A minibinder against a recombinase zinc beta ribbon domain-containing protein

The starting design is a 90-residue minibinder that rests its first two helices against loops and a helical stretch of the target, a recombinase zinc beta ribbon domain-containing protein from Lachnospiraceae.

Target sequence: MTDGLMFPKTMGMKKKKRQKHPKPIVATEPGICYLCARDEGNYTYQCTECHHVVFGGGGRKRSEGAGIKVYLCRRHHKEGKDAVHNCRATRERLCAYLQEAYEQDHTREEWMNIAYKNYL

Starting binder sequence: FRPWNIVKDKFFEMVQLVLPSGDPEAMADQMVLFLTNIPLQRRAVPIMEVEARGEEHDPEEAASLTADLEKHYREAQALIDRVRRKMRAE

Co-folded model of the target and the binder:
């Protein structure tokens, strides 16, 4: 309990919802597709969208909370034959990449609580 | 094409170290490497497509590209080494 404050900092205050974007656990940034970069060595700037890597019910929330997300171009996200939405091999490869990164600082059990599957 | 894959993996290692470091000098040098990587990637793609079809690629272009890739590899490694040394220093 804050017992030392006589006047809270409230004037003009709305409680700002912190735009807390848990940072991705891998190095990824808007404009550079993670899979173009990692799989193809292609660092060309493109239009990208944030993709939450863990699939399944509740996977988006668990991915967001743990920073298990990357930026992907349209080809790798939704529209190419090798897009994560169109290709199981791509989905599983990306999950393996993020699992590898996650487990540098976390246990396999913690990963299983998020993804419900071992991809390594 | 193995020389490209070697550089691709080293370059990715560099990015994983530099981007989260928050070191503005290193990030600027990384950006230069992004720009110089683009034409190398574009030269490598046709070679890899020919290899995927089981065909022979142009040996002179492959050798020239390999030399350029070796230089690129060393530049990426030098940036990695510099950032790691800086992280150990206080």
């Amino acid at each position: 309990m804050t017992d030392g404050l006589m006047f809270p900092k409230t004037m003009g205050m709305k409680k700002k919802k912190r735009q807390k974007h848990p940072k991705p656990i891998v190095a990824t940034e808007p404009g550079i597709c993670y899979l173009c970069a990692r799989d193809e060595g292609n660092y060309t700037y493109q239009c990208t969208e944030c993709h939450h890597v863990v699939f399944g019910g509740g996977g988006r929330k668990r991915s967001e909370g743990a920073g298990i997300k990357v930026y992907l171009c349209r080809r790798h996200h939704k529209e190419g034959k090798d897009a994560v939405h169109n290709c199981r091999a791509t989905r599983e490869r990306l999950c393996a990449y993020l699992q590898e990164a996650y487990e540098q600082d976390h246990t396999r059990e913690e990963w299983m609580n998020i993804a419900y599957k071992n991809y390594l | 094409f193995r020389p490209w894959n070697i550089v691709k993996d080293k370059f990715f290692e560099m990015v994983q170290l530099v981007l989260p470091s928050g070191d503005p000098e290193a990030m600027a040098d990384q950006m230069v490497l992004f720009l110089t990587n683009i034409p190398l990637q574009r030269r490598a793609v046709p070679i890899m497509e020919v290899e995927a079809r089981g065909e022979e690629h142009d040996p002179e272009e492959a050798a020239s590209l390999t030399a350029d890739l070796e230089k690129h590899y060393r530049e990426a490694q030098a940036l990695i080494d510099r950032v790691r040394r800086k992280m150990r220093a206080e």

The binder's Phe11, Val15 and Phe34 gather around target Tyr43, while its Phe12 lies against target Tyr34 and Arg38. Binder residues Lys8, Gln16, Asn37 and Gln41 form hydrogen bonds to the target's backbone. The structures and binding effects described here, however plausible, are computed and have not been measured. Each trial makes replacements in the incumbent, the best binder so far, and is compared with it.

1. What do Val15Tyr and Phe34Arg do together? The variant ranks far worse. Both original side chains touch target Tyr43, and Phe34 also meets target Ile32. The variant has no reliable pose, so its contacts are unknown, but added bulk and charge may disrupt this hydrophobic cluster.

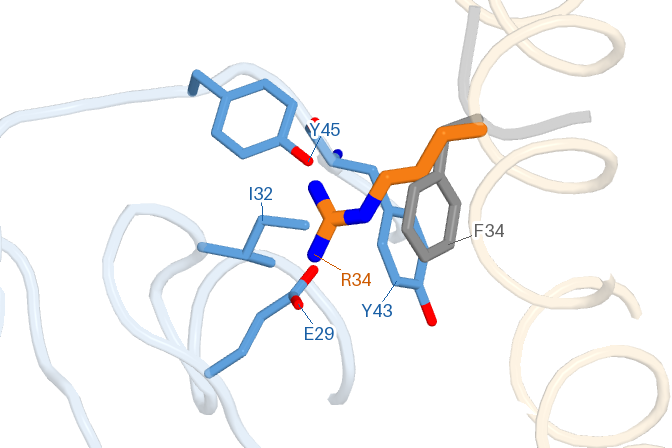
Phe34Arg overlaid on the incumbent's pose, with the old side chain gray, the new one orange, and target Glu29, Ile32, Tyr43 and Tyr45 blue. Each close-up shows one of several predicted models, with close polar atoms joined by dashes; the discussion ignores those that don't recur across predictions.

2. How does Trp4Val fare with Ile38Asn? Predicted affinity falls sharply. In the incumbent, Trp4 lies against target Gly41 and Ile38 grazes target Thr44. Glycine leaves backbone exposed for a broad ring to cover, which valine may do poorly, though either replacement could be responsible.

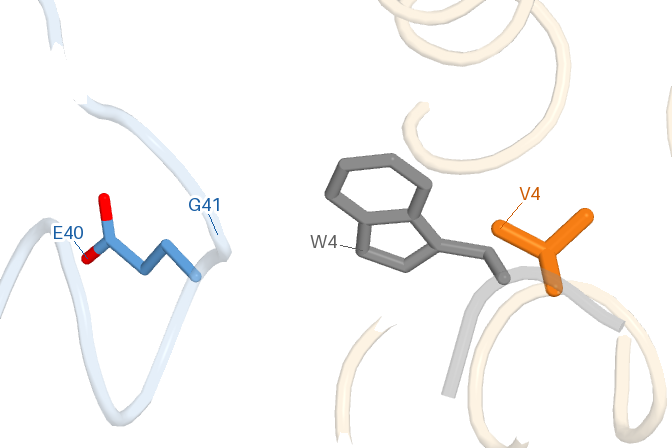
Trp4Val beside target Glu40 and Gly41.

3. What follows from Phe11Asp and Phe34Ile? The pair is predicted to weaken binding greatly. It removes aromatic rings that meet target Tyr43 from the binder's first and second helices. No dependable pose emerges, but burying aspartate's charge against that tyrosine would probably be costly.

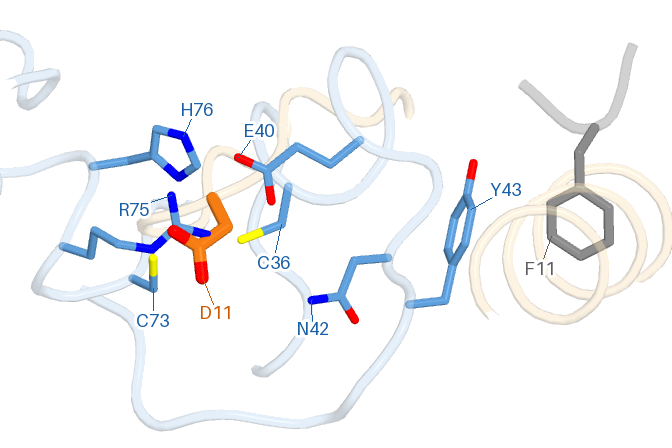
Phe11Asp with target residues including Glu40, Asn42, Tyr43 and Arg75.

4. Do Gln16Leu and Gln41Asn change the ranking? Yes, the design ranks much worse. The glutamines hydrogen-bond to the backbone of target Ala27 and Glu40, respectively. Leucine's side chain cannot form such a bond and the shorter asparagine may not reach, although their effects are not separated.

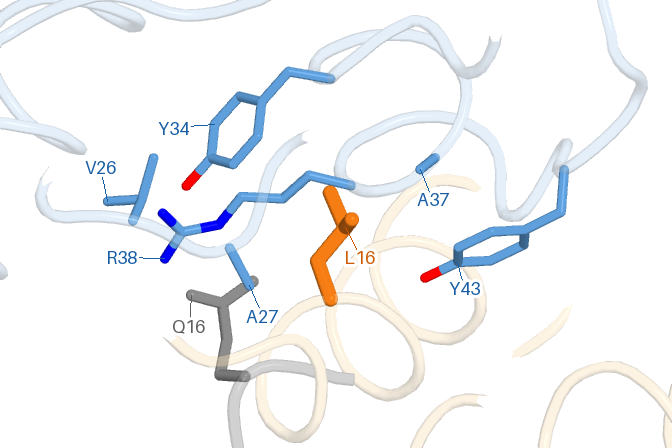
Gln16Leu with target residues including Val26, Ala27 and Tyr34.

5. What does Phe34Arg do alone? It is predicted to destabilize the complex severely, and the arginine cannot be placed with certainty. Phenylalanine offers a flat, nonpolar face to target Ile32 and Tyr43, for which a flexible, charged chain seems a poor substitute in this incumbent.

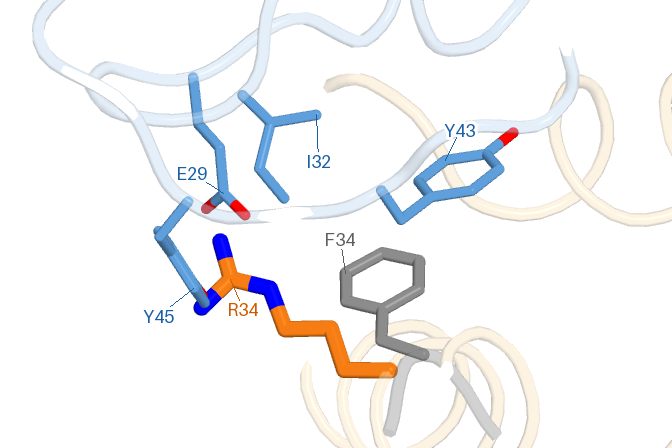
Phe34Arg near target Glu29, Ile32, Tyr43 and Tyr45.

6. Where does Val15Trp with Ile38Phe rank? It ranks far worse than the incumbent. Val15 already reaches target Tyr43, and Ile38 brushes target Thr44. Large rings at these sites might hold the helices away from the target, but there is no trustworthy pose to confirm crowding.

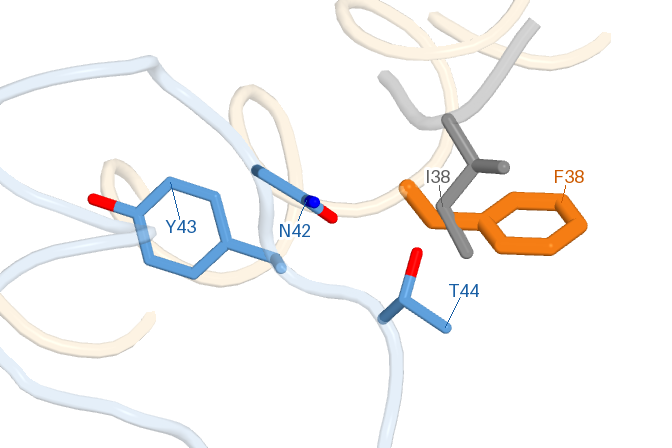
Ile38Phe beside target Asn42, Tyr43 and Thr44.

7. What happens when Asn37Arg accompanies Ile38Phe? Predicted affinity falls steeply. On the binder's second helix, Asn37 hydrogen-bonds to the backbone of target Gly41, a spacing that arginine may overshoot. Ile38Phe, shared with the previous trial, could also account for the loss.

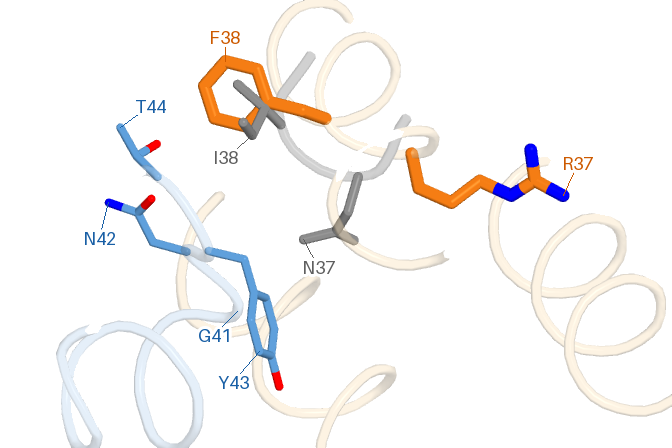
Asn37Arg and Ile38Phe along target Gly41 to Thr44.

8. How much does Ile38Gln matter by itself? It is predicted to weaken binding substantially. Isoleucine's light contact with target Thr44 hardly explains so large an effect. A preference for a branched, nonpolar side chain would fit this result and the trials containing asparagine or phenylalanine here.

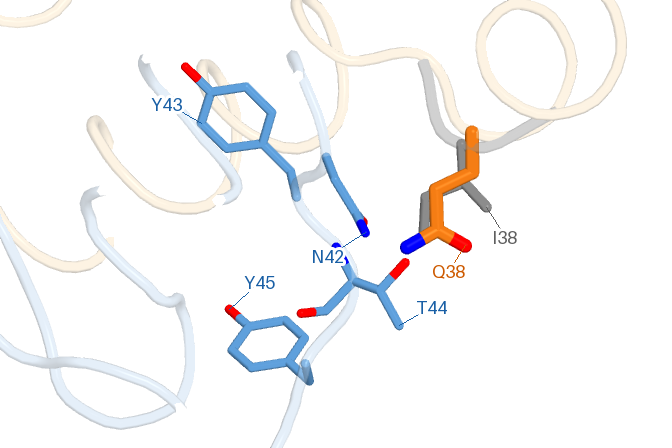
Ile38Gln next to target Asn42 to Tyr45.

9. What is the effect of Val15Tyr with Pro20Glu? This combination ranks far worse. Val15 contacts target Tyr43, while Pro20, in the loop after the binder's first helix, contacts target Ala27. Tyrosine may be too bulky, or losing proline may loosen the loop; the trial cannot distinguish these possibilities.

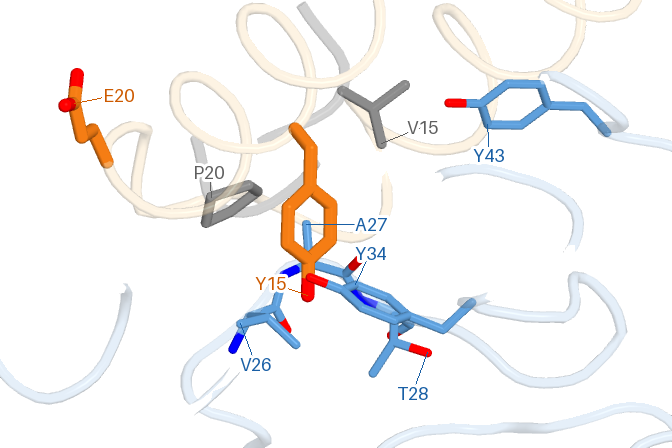
Val15Tyr and Pro20Glu with target residues including Ala27, Tyr34 and Tyr43.

10. Does Val32Ile make a difference? It does: predicted affinity falls a long way. Val32 belongs to the binder's second helix and has no persistent contact with the target, and the variant finds no reliable pose. The contacts do not explain this result.

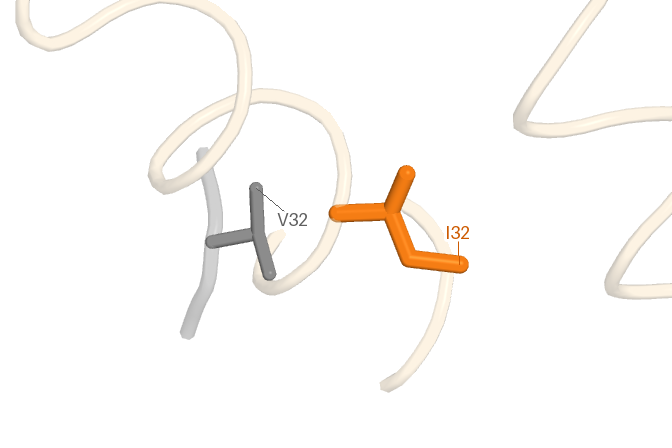
Val32Ile, with no target residue close enough to draw.

11. How does the complex respond to Gln41Arg? The replacement is predicted to destabilize it greatly. Gln41 hydrogen-bonds to the backbone of target Glu40 and rests against target Asn42. Arginine is opposite in charge to that glutamate, but its longer side chain may not preserve the fit to the backbone.

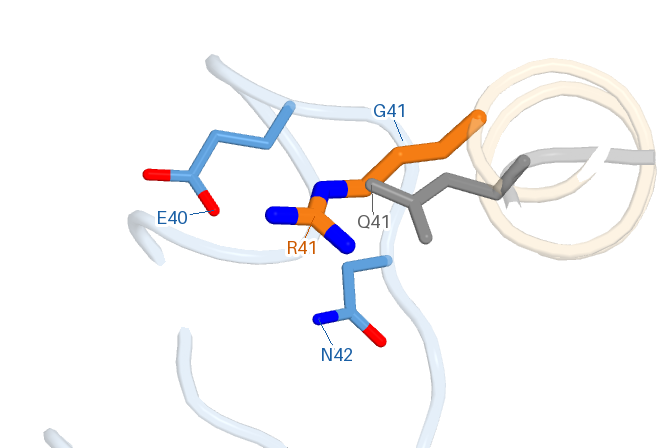
Gln41Arg beside target Glu40, Gly41 and Asn42.

12. What comes of pairing Phe11Ser with Phe34Tyr? The result ranks much worse. Both phenylalanines lean on target Tyr43. Serine gives up most of that nonpolar surface, and tyrosine keeps the ring but adds a hydroxyl; with no settled pose, either remains a possible cause.

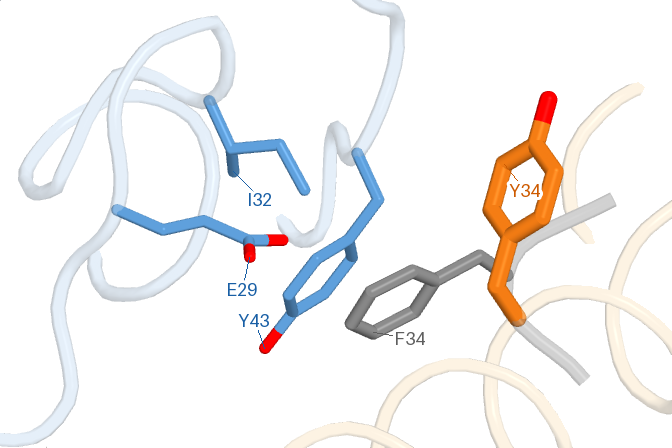
Phe34Tyr near target Glu29, Ile32 and Tyr43.

13. Which way does Met31Asn move predicted affinity? It falls markedly. Met31 extends from the binder's second helix to target Tyr45. Methionine's pliable, nonpolar chain suits an aromatic neighbor, and the short, polar asparagine probably cannot reproduce that contact.

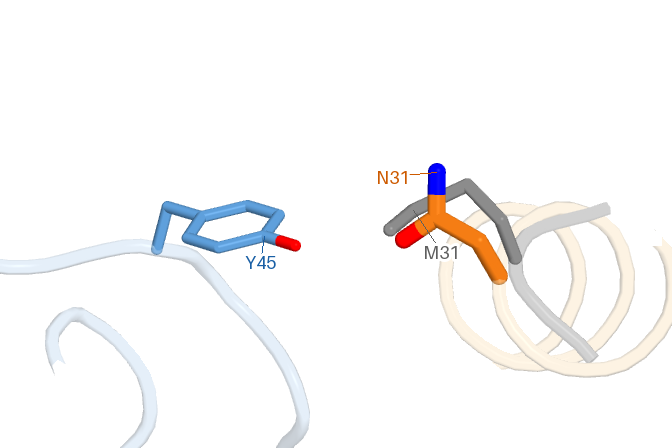
Met31Asn beside target Tyr45.

14. How does Gln30Tyr compare with the incumbent? It ranks better and is carried forward. Neither side chain makes a lasting target contact from this site on the second helix, and binder Leu19 loses its contact with target Thr28. The contacts therefore leave the gain unexplained.

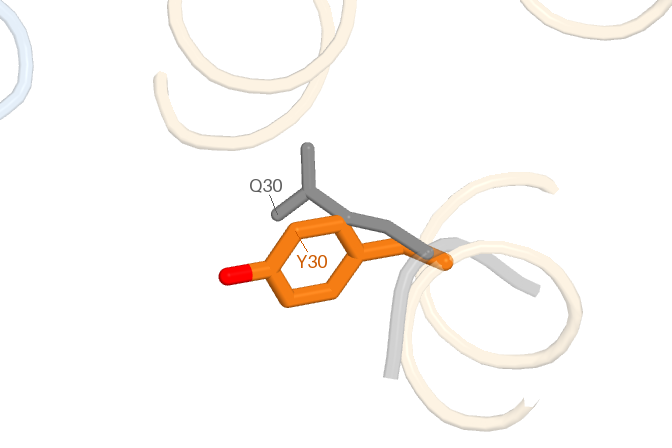
Gln30Tyr, with the old binder overlaid on the new pose and no target residue near enough to draw.

15. What does Asn37Asp do to the new incumbent? It is predicted to weaken binding severely. Asparagine's amide can donate a hydrogen bond to the backbone of target Gly41. Aspartate is similar in size but cannot donate, so the result plausibly reflects that lost bond, perhaps with repulsion from acidic target residues.

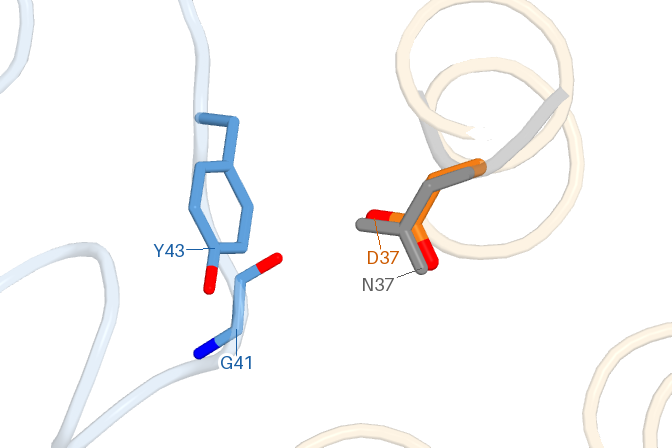
Asn37Asp near target Gly41 and Tyr43.

16. What happens with Phe34Arg and Ala89Arg? Predicted affinity rises, and both replacements join the incumbent. Arg34 keeps phenylalanine's contacts with target Ile32 and Tyr43 and adds a salt bridge to target Glu29. Binder Tyr30 now hydrogen-bonds to that glutamate, and binder Ile38 meets target Tyr43, while binder Pro20 leaves target Ala27. Position 89, on the third helix, has no regular target contact before or after. Since Phe34Arg ranks far worse in trial 5, context matters: Tyr30 may help position the glutamate for pairing, though a contribution from Arg89 cannot be excluded.

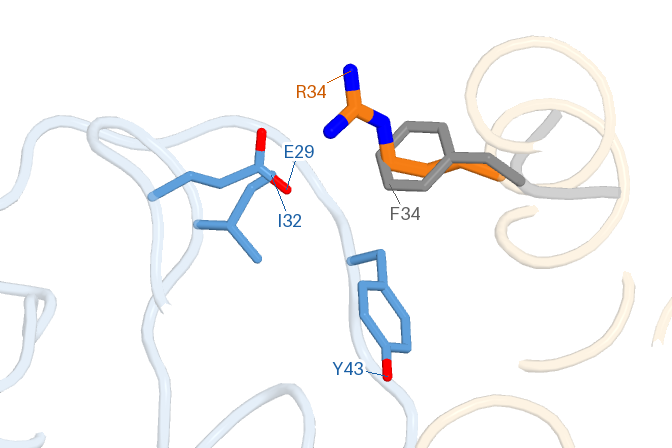
Phe34Arg with target Glu29, Ile32 and Tyr43.

17. How do Trp4Arg and Leu19Asn fare together? They are predicted to destabilize the complex profoundly. From opposite ends of the binder's first helix, Trp4 covers target Gly41 and Leu19 touches target Ala27 and Glu29. More polar side chains may loosen either end, although their own contacts cannot be established.

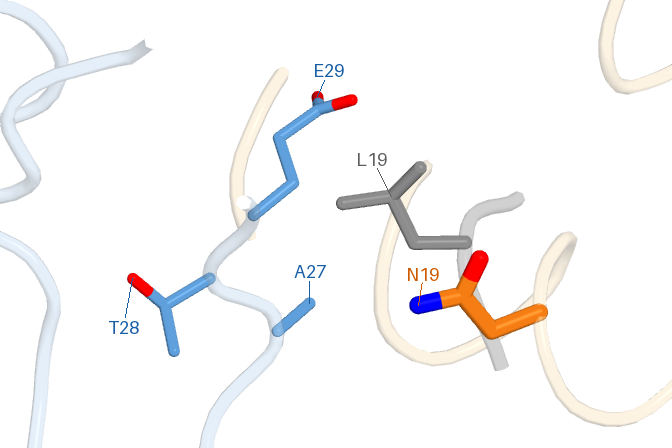
Leu19Asn beside target Ala27, Thr28 and Glu29.

18. Where do Lys8Asp and Arg34His leave the design? It ranks far worse. Lys8 hydrogen-bonds to the backbone of target Asp39 and lies along target Glu40 and Gly41, where aspartate would probably be repelled. Histidine, shorter than arginine and mostly neutral, may also forfeit the salt bridge to target Glu29.

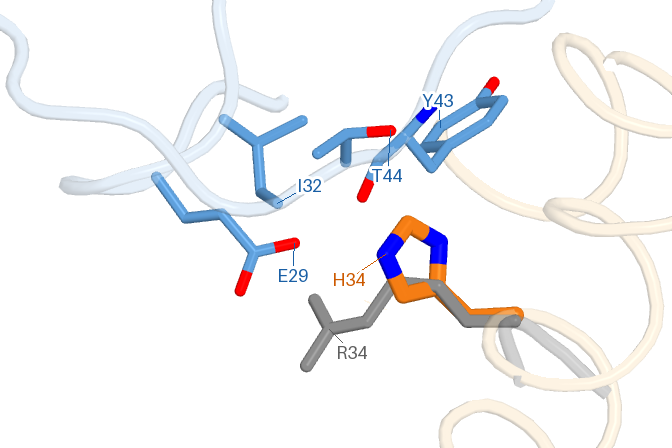
Arg34His near target Glu29, Ile32, Tyr43 and Thr44.

19. What effect does Val32Ala have? The variant ranks about the same, and the incumbent stays. Neither valine nor alanine keeps contact with the target. Taken with trial 10, this suggests that the site tolerates a smaller side chain more readily than a larger one.

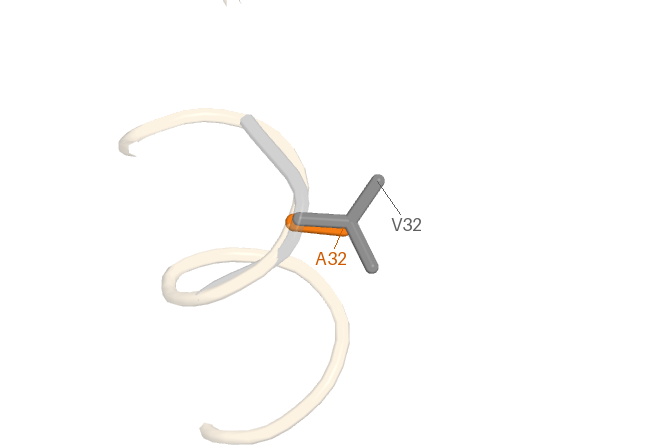
Val32Ala, with no target residue within drawing distance.

The best design overall carries Gln30Tyr, Phe34Arg and Ala89Arg. It ranks far better than the starting design, and its interface is predicted with confidence.

Final binder sequence: FRPWNIVKDKFFEMVQLVLPSGDPEAMADYMVLRLTNIPLQRRAVPIMEVEARGEEHDPEEAASLTADLEKHYREAQALIDRVRRKMRRE

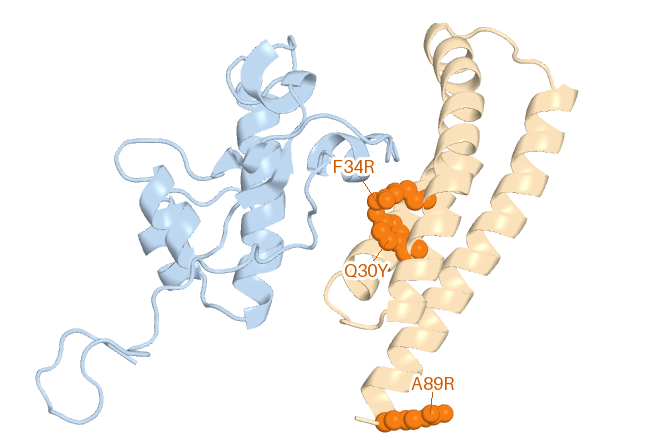
The final complex, with the target pale blue, the binder pale orange and the side chains that differ from the start as orange spheres.

The predictions favor a binder that surrounds target Tyr43 with nonpolar side chains: aromatic Phe11 and branched Val15 and Ile38. Binder Trp4, Phe12 and Leu19 extend the contact surface, and methionine is preferred to asparagine at position 31. The target's exposed backbone suits hydrogen-bonding side chains of matching reach, supplied by Lys8, Gln16, Asn37 and Gln41. Single replacements support the choices at positions 31, 37, 38 and 41; the others rest on modelled contacts or paired replacements.

Target Glu29 is best served by binder Tyr30 and Arg34 together, with that arginine favored only in a design that also carries Tyr30 and Arg89. The predictions argue against large rings at binder positions 15 and 38, polar side chains at 11 and 38, negative charge at 8 and 37, arginine at 41, and extra bulk at 32.